# Side-chain chemistry at the interface of a minibinder and an MPN domain protein

A surface that mixes exposed hydrophobic groups with charges of both signs poses a chemical problem: a binder has to cover the nonpolar parts without stranding a charge away from water or a partner. The site examined here, on an MPN domain-containing protein from Rhodospirillales, is such a surface, and the binder is a helical minibinder of 63 residues.

Target sequence: MTAMGSGDWDRLFGGGEPLPPRIVLPGALAESIRAAARSAYPDEGCGLLVGQGERVTRVVPSRNVALRGRDRFEVDPRVRLDLMKALRGTPERLLGHWHSHPDAPAVPSATDLAQAYEPALLWLICGVSGTGEAALSAWKMVPEAGAFTPVPLVVEDVTRG

Starting binder: QRYYERLLRVLAEDPDYAEDAIAFLRETGVSPEELARLFIRVAGNEEQRRRLEEFAREYERQQ

Predicted structure:
């Protein structure tokens, strides 16, 4: 059973750390996600979220490389791997990813559940419409329940900083 | 299995990602056998084939 030694655990620490009980999203980053979701419309947009503690610190753009991108997403594996390499030795970690739901609510879909193979990651969902509405919500996969549960999300006002 | 093919294609082009790719794949639980079956499809030359074989051996060793 001892699959990991102390050094292995330290190397993977950022990837295996539990999500904080709530997520703080700076307003400027929230707007960058909304803008990316609008730009991808009517396809699903996506990207990666970097954080430290409970705070999202960066949003890393990614193409949606899914073949049928209107109702599913796949982050470009090169973007993912580049990010993992860049985060080594830093206090930041890969917190999760975001994707958008064109003309659908900001709640996990059956497709999202089927693709939730990394339960330690945050799922940030942006419901985006053709008129530019862009609602945000945060979720985590709970494997023993076979379902997503909400994660409290605090979106900071852009003017506060 | 299309996502793993994309990941293996990145590794075939640049083996510098190997440590990070192993960490990612371990979290997803994909088997070494599944990866071995896929690398033949993605290697475009002998150098890339060698890189993927080395990756598969390292991934299996760390299971």
């Amino acid at each position: 059973m001892t699959a990991m030694g102390s050094g292995d655990w330290d190397r993977l620490f950022g990837g295996g750390e539990p999500l904080p009980p709530r997520i703080v999203l700076p307003g400027a980053l929230a707007e960058s996600i909304r803008a990316a979701a609008r730009s991808a419309y009517p396809d699903e947009g996506c990207g990666l979220l970097v954080g430290q503690g409970e705070r999202v610190t960066r949003v890393v753009p990614s193409r949606n490389v899914a073949l049928r991108g209107r109702d599913r997403f796949e982050v470009d594996p090169r973007v993912r791997l580049d990010l993992m390499k860049a985060l080594r030795g830093t206090p930041e970690r890969l917190l999760g990813h975001w994707h958008s739901h064109p003309d659908a609510p900001a709640v996990p879909s059956a497709t999202d559940l089927a693709q939730a193979y990394e339960p330690a990651l945050l799922w940030l969902i942006c419901g985006v419409s053709g008129t530019g509405e862009a609602a945000l919500s945060a979720w985590k996969m709970v494997p023993e329940a076979g379902a997503f549960t909400p994660v409290p999300l605090v979106v900071e006002d852009v003017t506060r900083g | 299995q299309r996502y793993y093919e994309r990941l293996l294609r990145v590794l075939a082009e640049d083996p510098d990602y190997a440590e990070d790719a192993i960490a990612f794949l371990r979290e997803t639980g994909v088997s070494p056998e599944e990866l071995a079956r896929l690398f033949i499809r993605v290697a475009g030359n002998e150098e890339q084939r060698r890189r993927l074989e080395e990756f598969a051996r390292e991934y299996e060793r760390q299971q």

All structures and changes in binding come from computational prediction, with no laboratory measurement. Each trial makes substitutions in the binder, starting from the best design so far, and is judged against that design.

## The nonpolar face of helix 1 and the acids of helix 2

Trial 1 changes leucine 7 to valine, valine 10 to threonine, leucine 11 to methionine and glutamate 19 to aspartate, giving a predicted loss. In the starting binder, Leu7 rests against target Pro77 and Leu81, Val10 meets target Arg78, and Glu19 forms a salt bridge with target Arg88; Leu11 makes no consistent contact. The variant cannot be placed reliably, so reduced nonpolar coverage and a shorter acid are only possible explanations.

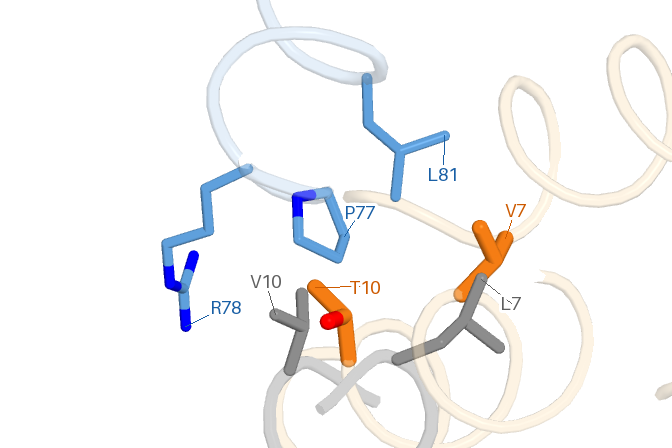
Leucine 7 to valine and valine 10 to threonine beside target Pro77, Arg78 and Leu81, with old side chains gray, new ones orange and target residues blue. Dashes in these pictures mark polar contacts in a single prediction; the text goes by what most predictions agree on, which may be fewer bonds.

In trial 2, glutamate 19 to asparagine and aspartate 20 to glutamate also produce a predicted loss. Both original acids pair with target Arg88, and Asp20 lies against target Met84 and Lys85. Removing the charge at position 19 may weaken that attraction, but the new arrangement is uncertain and the substitutions are not tested separately.

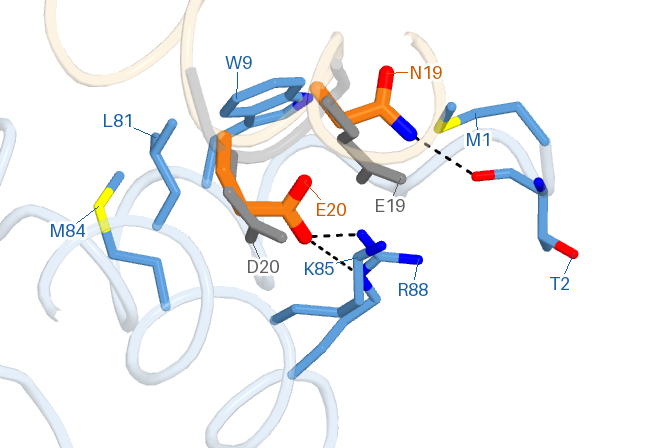
Aspartate 20 to glutamate and glutamate 19 to asparagine, near target Trp9, Met84, Lys85 and Arg88.

Trial 3 combines aspartate 20 to glutamate, phenylalanine 24 to tyrosine, glutamate 27 to glutamine and threonine 28 to asparagine. The result is a predicted gain, and this becomes the best design so far. The longer Glu20 keeps the contacts with target Met84 and Lys85, reaches target Trp9, and moves its salt bridge from target Arg88 to Lys85. Neutral Gln27 meets target Phe13 and no longer holds a negative charge beside target Glu118.

Some contacts recede: Tyr24 stays against target Arg80 and Glu118 but leaves Met84, and Asn28 only grazes target Tyr117 and Glu118. Elsewhere, binder Tyr3 gains a hydrogen bond to target Arg80, while the binder's Asp16 backbone and Tyr17 engage target Lys85. Relief of charge repulsion plausibly contributes, although no single substitution can take the credit.

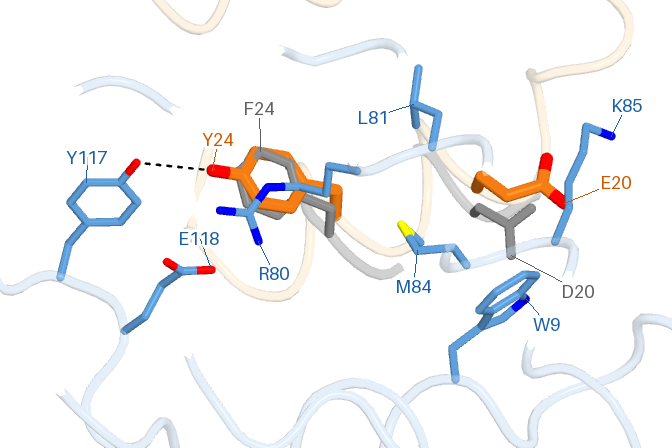
Aspartate 20 to glutamate and phenylalanine 24 to tyrosine, with target Trp9, Arg80, Met84, Lys85 and Glu118.

Trial 4, aspartate 16 to asparagine with glutamate 20 to leucine, brings a large predicted loss. The Asp16 backbone had hydrogen-bonded to target Lys85, which asparagine could in principle also do. Leucine, however, cannot replace the salt bridge from Glu20 to that lysine. With no dependable model of the complex, loss of negative charge beside a basic patch is a reasonable inference.

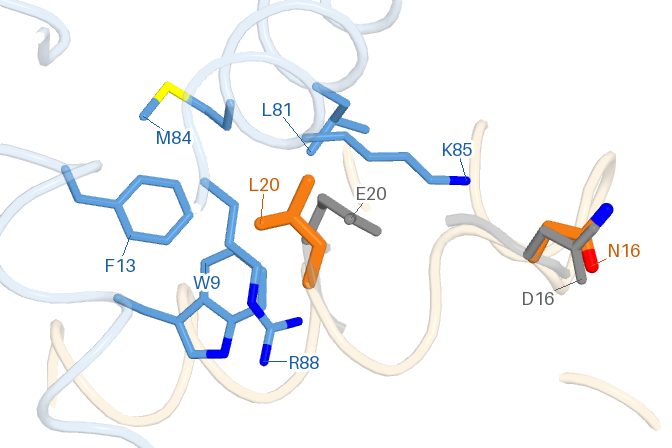
Glutamate 20 to leucine and aspartate 16 to asparagine, facing target Trp9, Met84, Lys85 and Arg88.

## Helix 1 around target Pro77 and Arg78

Changing tyrosine 3 to leucine and glutamate 13 to aspartate in trial 5 leads to a predicted loss. Tyr3 had covered target Val75 and Pro77 and hydrogen-bonded to the target's Val75 backbone and Arg80, whereas Leu3 makes no lasting contact. Asp13, one methylene shorter than glutamate, only brushes target Arg78 where there had been a salt bridge. The bridge from binder Glu20 to target Lys85 also disappears. Both replacements appear to lack the reach of the originals.

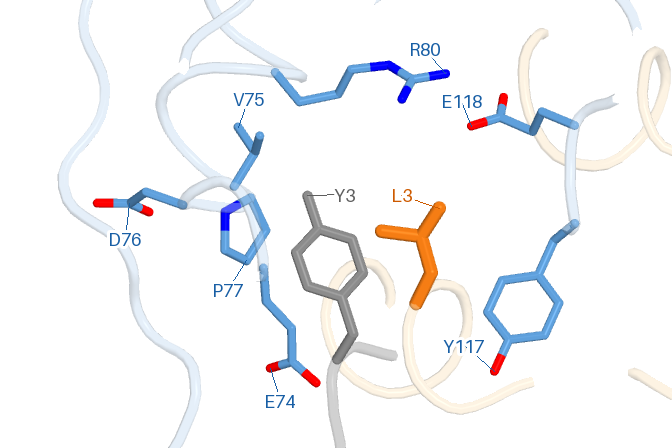
Tyrosine 3 to leucine, among target Glu74, Val75, Pro77, Arg80 and Tyr117.

Trial 6 introduces valine 10 to aspartate, aspartate 14 to tyrosine, glutamate 19 to aspartate and alanine 21 to tryptophan, and the predicted loss is large. Val10 had sat against target Pro77, Arg78 and Leu81, and Glu19 had met target Trp9 and Arg88; Asp14 and Ala21 were marginal contacts. No clear binding mode emerges. A carboxylate at position 10 may be costly to bury, and tryptophan may crowd target Leu81.

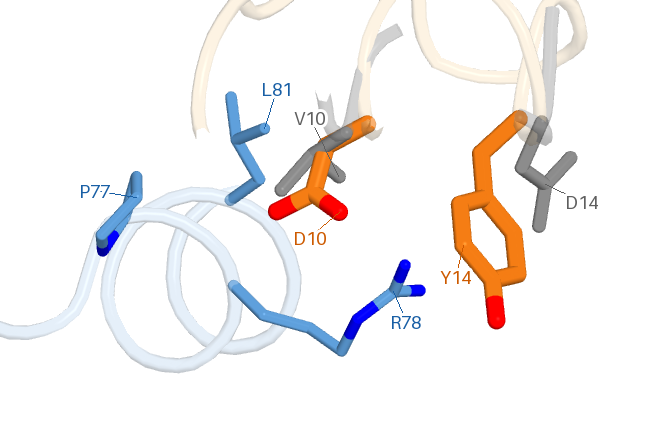
Valine 10 to aspartate and aspartate 14 to tyrosine, overlaid on the earlier design's pose beside target Pro77, Arg78 and Leu81.

In trial 7, arginine 2 to valine, tyrosine 3 to tryptophan, glutamate 13 to glutamine and alanine 21 to leucine together cause a large predicted loss. Arg2 and Ala21 had little contact to lose, but tryptophan lacks the hydroxyl of Tyr3, and glutamine cannot form a salt bridge with target Arg78. These differences, or the added bulk, could explain why the variant finds no settled position.

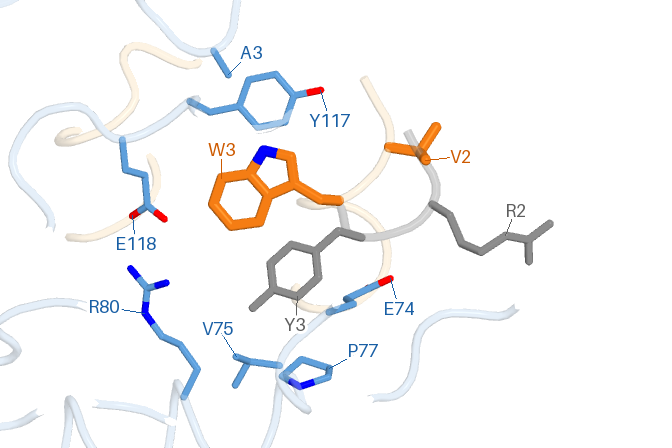
Tyrosine 3 to tryptophan and arginine 2 to valine, with target Glu74, Val75, Pro77 and Arg80.

## Charged and aromatic contacts across both helices

Trial 8 changes arginine 6 to asparagine, glutamate 20 to tyrosine, tyrosine 24 to aspartate and asparagine 28 to tryptophan. A large predicted loss follows. The substitutions remove the charges that paired Arg6 with target Glu74 and Glu20 with target Lys85, and put an acid where Tyr24 met target Glu118. Poorer charge matching is a likely cause, though the new contacts are unresolved.

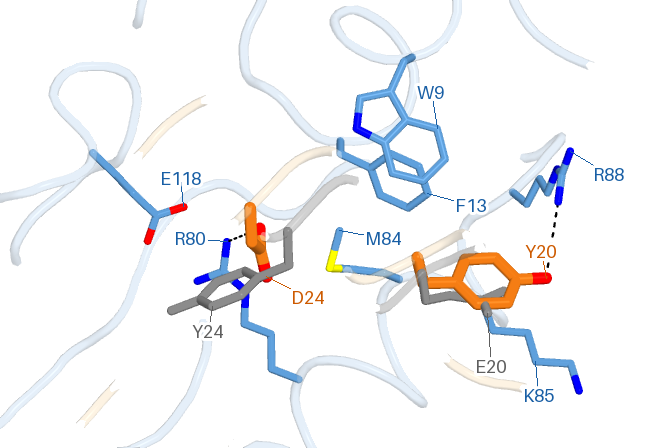
Glutamate 20 to tyrosine and tyrosine 24 to aspartate, near target Arg80, Met84, Lys85 and Glu118.

Arginine 6 to isoleucine and alanine 23 to leucine, in trial 9, likewise give a large predicted loss. Besides pairing with target Glu74, Arg6 had hydrogen-bonded to the backbone of target Val65, and isoleucine can do neither. Leucine also adds bulk where Ala23 touched target Trp9. The modelled complex is too uncertain to distinguish these effects.

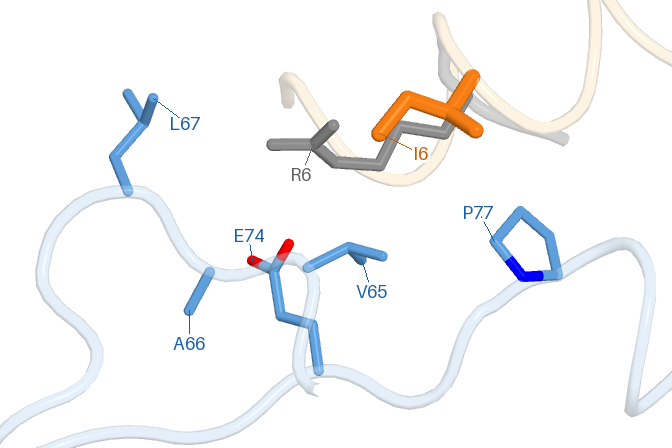
Arginine 6 to isoleucine, beside target Val65, Glu74 and Pro77.

Trial 10 pairs tyrosine 4 to glutamate with glutamate 20 to leucine, for a large predicted loss. Tyr4 had only skimmed target Tyr117, while Glu20 had both nonpolar contacts and a salt bridge. As in trial 4, a leucine at position 20 accompanies an ill-defined complex, which suggests, without isolating the effect, that hydrophobic contact alone is insufficient there.

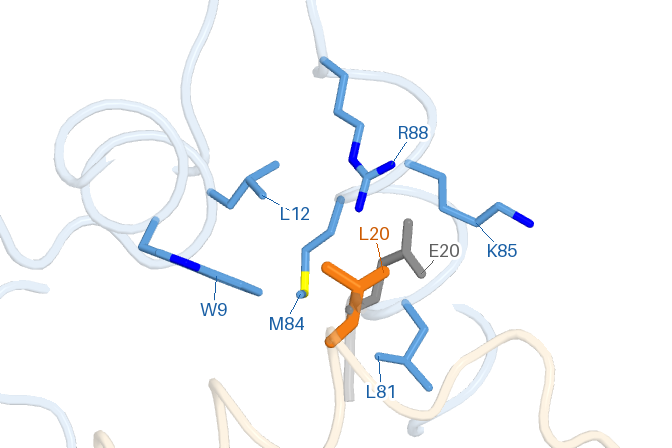
Glutamate 20 to leucine, with target Trp9, Leu81, Met84, Lys85 and Arg88.

With valine 10 to tyrosine and tyrosine 17 to methionine, trial 11 shows a large predicted loss. Tyr17 had lain along target Leu81, Asp82 and Lys85 and hydrogen-bonded to that aspartate. Methionine offers neither ring nor hydroxyl, and tyrosine may be too large for the space Val10 occupied. Both explanations remain tentative because the variant has no reliable placement.

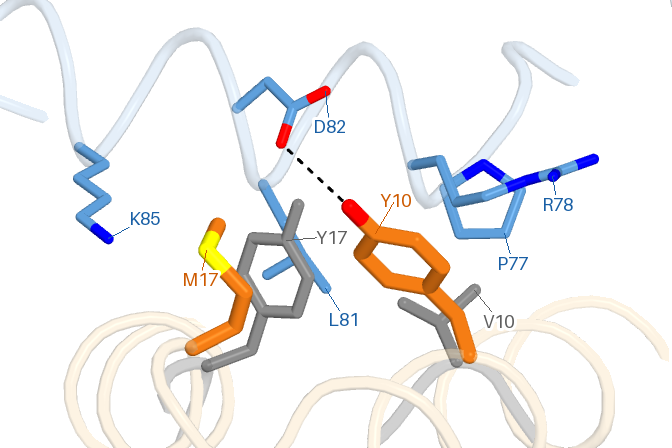
Tyrosine 17 to methionine and valine 10 to tyrosine, along target Pro77, Arg78, Leu81, Asp82 and Lys85.

Trial 12 makes the substitutions tyrosine 3 to isoleucine, glutamate 13 to threonine, glutamate 20 to tyrosine and asparagine 28 to glutamate; the outcome is a large predicted loss. The new geometry is unclear, but the variant lacks the Tyr3 hydroxyl and the acids that paired with target Arg78 and Lys85. Glu28 may also restore repulsion near target Glu118.

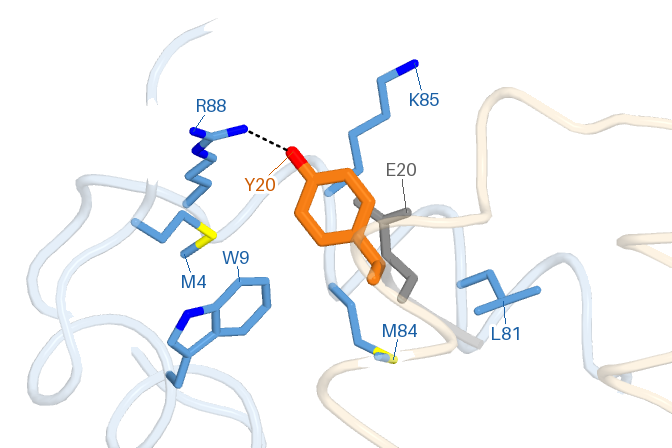
Glutamate 20 to tyrosine, facing target Trp9, Met84, Lys85 and Arg88.

In trial 13, glutamine 1 to tryptophan, leucine 7 to serine, tyrosine 17 to aspartate and glutamine 27 to serine result in a large predicted loss. Leu7 and Tyr17 had both covered target Leu81, and Gln27 had met target Phe13; Gln1 was peripheral. No convincing complex forms in the prediction. The smaller polar residues probably uncover hydrophobic surface, and Asp17 would face a like charge in target Asp82.

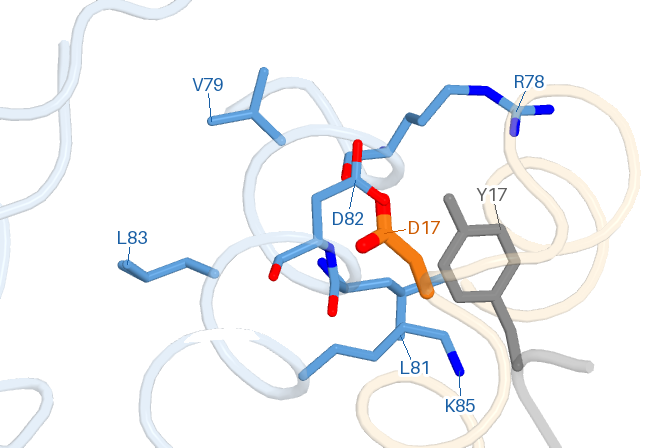
Tyrosine 17 to aspartate, superimposed on the earlier design's pose near target Arg78, Leu81, Asp82 and Lys85.

## Helix 2 along target Leu81 and Met84

Trial 14 changes alanine 23 to glutamate and tyrosine 24 to phenylalanine, yielding a predicted gain, and both substitutions are carried forward. Where Ala23 touched target Trp9, Glu23 lies against target Met84 and forms a salt bridge with target Arg88. Phe24, the starting residue, recovers contact with target Met84 while retaining Arg80 and Glu118. Binder Tyr3 gives up its hydrogen bond to target Arg80, and binder Glu20 leaves target Trp9. Better coverage of the methionine and the added charge pair may outweigh these costs, but their shares cannot be separated.

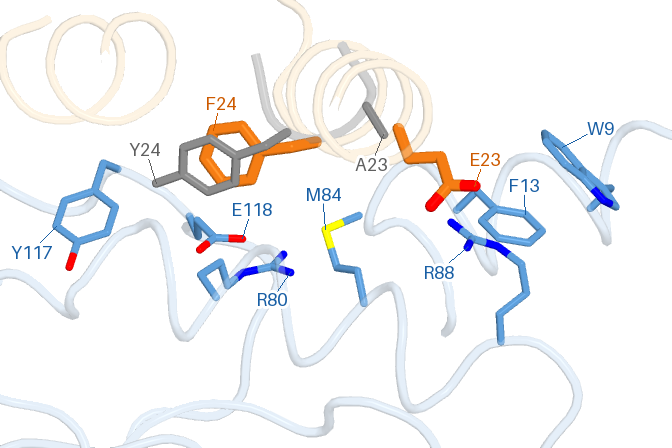
Tyrosine 24 to phenylalanine and alanine 23 to glutamate, with target Trp9, Arg80, Met84, Arg88 and Glu118.

Leucine 7 to valine and tyrosine 17 to threonine give trial 15 a large predicted loss. Val7 still reaches target Leu81, but Thr17 makes only glancing contacts and loses the hydrogen bond to target Asp82. Binder Asp14 displaces Glu13 as the partner of target Arg78, binder Glu20 loses its bridge to target Lys85, and binder Tyr4 loses a hydrogen bond to the backbone of target Tyr117. The contacts point toward the missing ring at position 17, although valine may contribute.

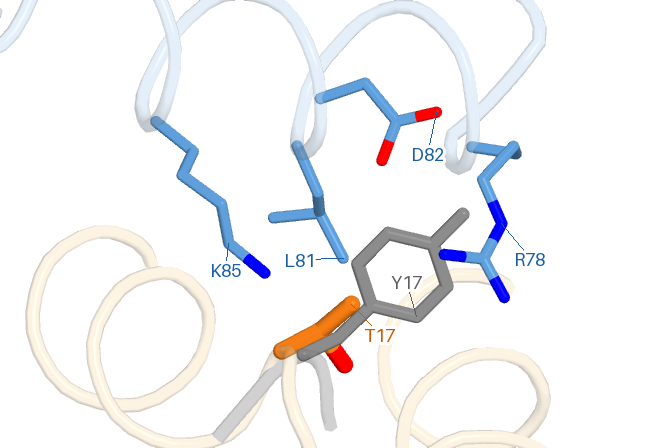
Tyrosine 17 to threonine, beside target Arg78, Leu81, Asp82 and Lys85.

## The polar rim and the helix ends

Trial 16 combines tyrosine 4 to leucine, glutamate 13 to aspartate, glutamate 20 to glutamine and asparagine 28 to aspartate, with a large predicted loss. In the best design so far, Tyr4 hydrogen-bonds to target Tyr117, Glu13 pairs with target Arg78, Glu20 bridges target Lys85 and Arg88, and Asn28 contacts target Glu118. The variant's position is undetermined, but each substitution could hurt, respectively by removing a hydroxyl, shortening an acid, neutralizing a charge or adding repulsion.

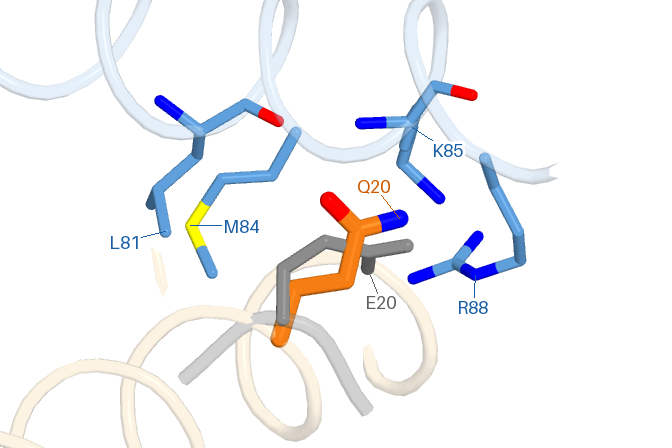
Glutamate 20 to glutamine, mapped onto the earlier design's pose with target Leu81, Met84, Lys85 and Arg88.

For trial 17, tyrosine 3 to isoleucine, valine 10 to isoleucine, glutamate 13 to arginine and glutamate 20 to glutamine amount to a large predicted loss. Tyr3 had nestled among target Glu74, Val75, Pro77 and Tyr117. Besides removing that ring, the trial reverses the charge facing target Arg78 and neutralizes position 20. No trustworthy arrangement results, and these changes obscure any effect of the conservative substitution at position 10.

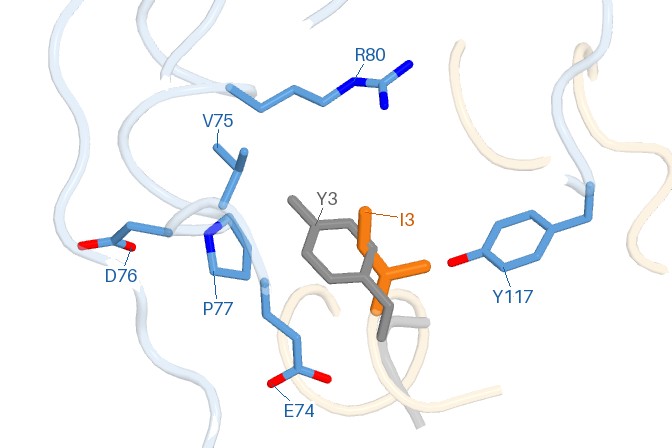
Tyrosine 3 to isoleucine, among target Glu74, Val75, Pro77 and Tyr117.

Trial 18 changes glutamate 13 to glutamine, glutamate 19 to tryptophan, glutamine 27 to tyrosine and asparagine 28 to histidine. The predicted loss is again large. Glu19 and Gln27 had only light contacts, while Asn28 met target Glu118 and Glu13 paired with target Arg78. Losing that pair or crowding the rim with rings may be responsible, but the new contacts are too uncertain to say.

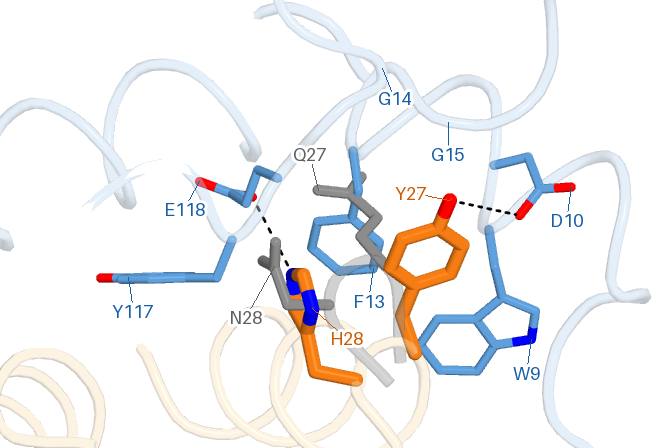
Glutamine 27 to tyrosine and asparagine 28 to histidine, near target Phe13, Gly14, Tyr117 and Glu118.

In trial 19, glutamine 1 to serine and aspartate 16 to serine produce a predicted gain, and both are kept. Position 1 remains peripheral, brushing target Tyr117 instead of Ala114 and Gln115. Ser16 preserves the backbone hydrogen bond to target Lys85 and replaces the aspartate's salt bridge with a side-chain hydrogen bond. Binder Glu20 also loses its bridge to that lysine, while retaining the one to target Arg88. These contacts do not readily explain the gain.

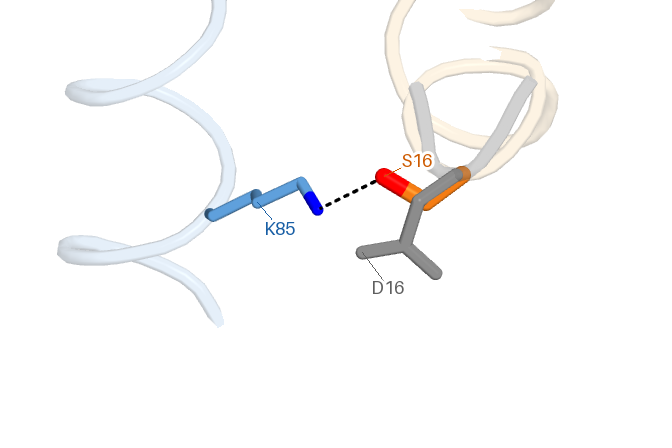
Aspartate 16 to serine, beside target Lys85.

## The whole interface

The design from trial 19 is the best overall, with a large predicted gain over the start and a confidently modelled interface. It differs from the starting binder by Ser1, Ser16, Glu20, Glu23, Gln27 and Asn28.

Final binder: SRYYERLLRVLAEDPSYAEEAIEFLRQNGVSPEELARLFIRVAGNEEQRRRLEEFAREYERQQ

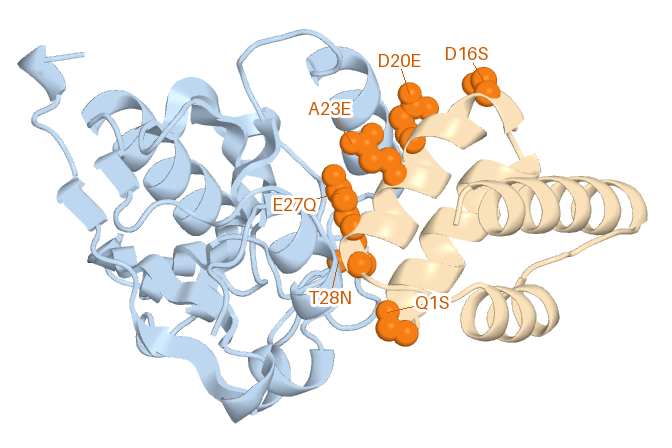
The final complex, with the target pale blue, the binder pale orange and side chains that differ from the start shown as orange spheres.

Because every trial changes several residues, preferences at single positions are inferences. On binder helix 1, the predictions favor tyrosines at positions 3 and 4, which combine ring contacts with hydrogen bonds to the backbones of target Val75 and Tyr117. They also favor aliphatic Leu7 and Val10 over the target's Pro77 and Leu81 patch, flanked by long charged side chains: Arg6 for target Glu74, and Glu13 for target Arg78.

On binder helix 2, they favor Tyr17 against target Leu81 and Asp82, with Glu20, Glu23 and Phe24 around target Met84. Glutamate at position 20 offers both a nonpolar stem and a charge for target Arg88, although it appears in a predicted loss when Glu19 is neutralized alongside it. Serine at position 16 suffices to hydrogen-bond to target Lys85, and neutral amides suit positions 27 and 28. The changes to avoid, according to the predictions, are removing the interface tyrosines, shortening or neutralizing Glu13, removing the charge at position 6 or 20, putting polar or bulky groups at position 10, and placing acids beside target Asp82 or Glu118.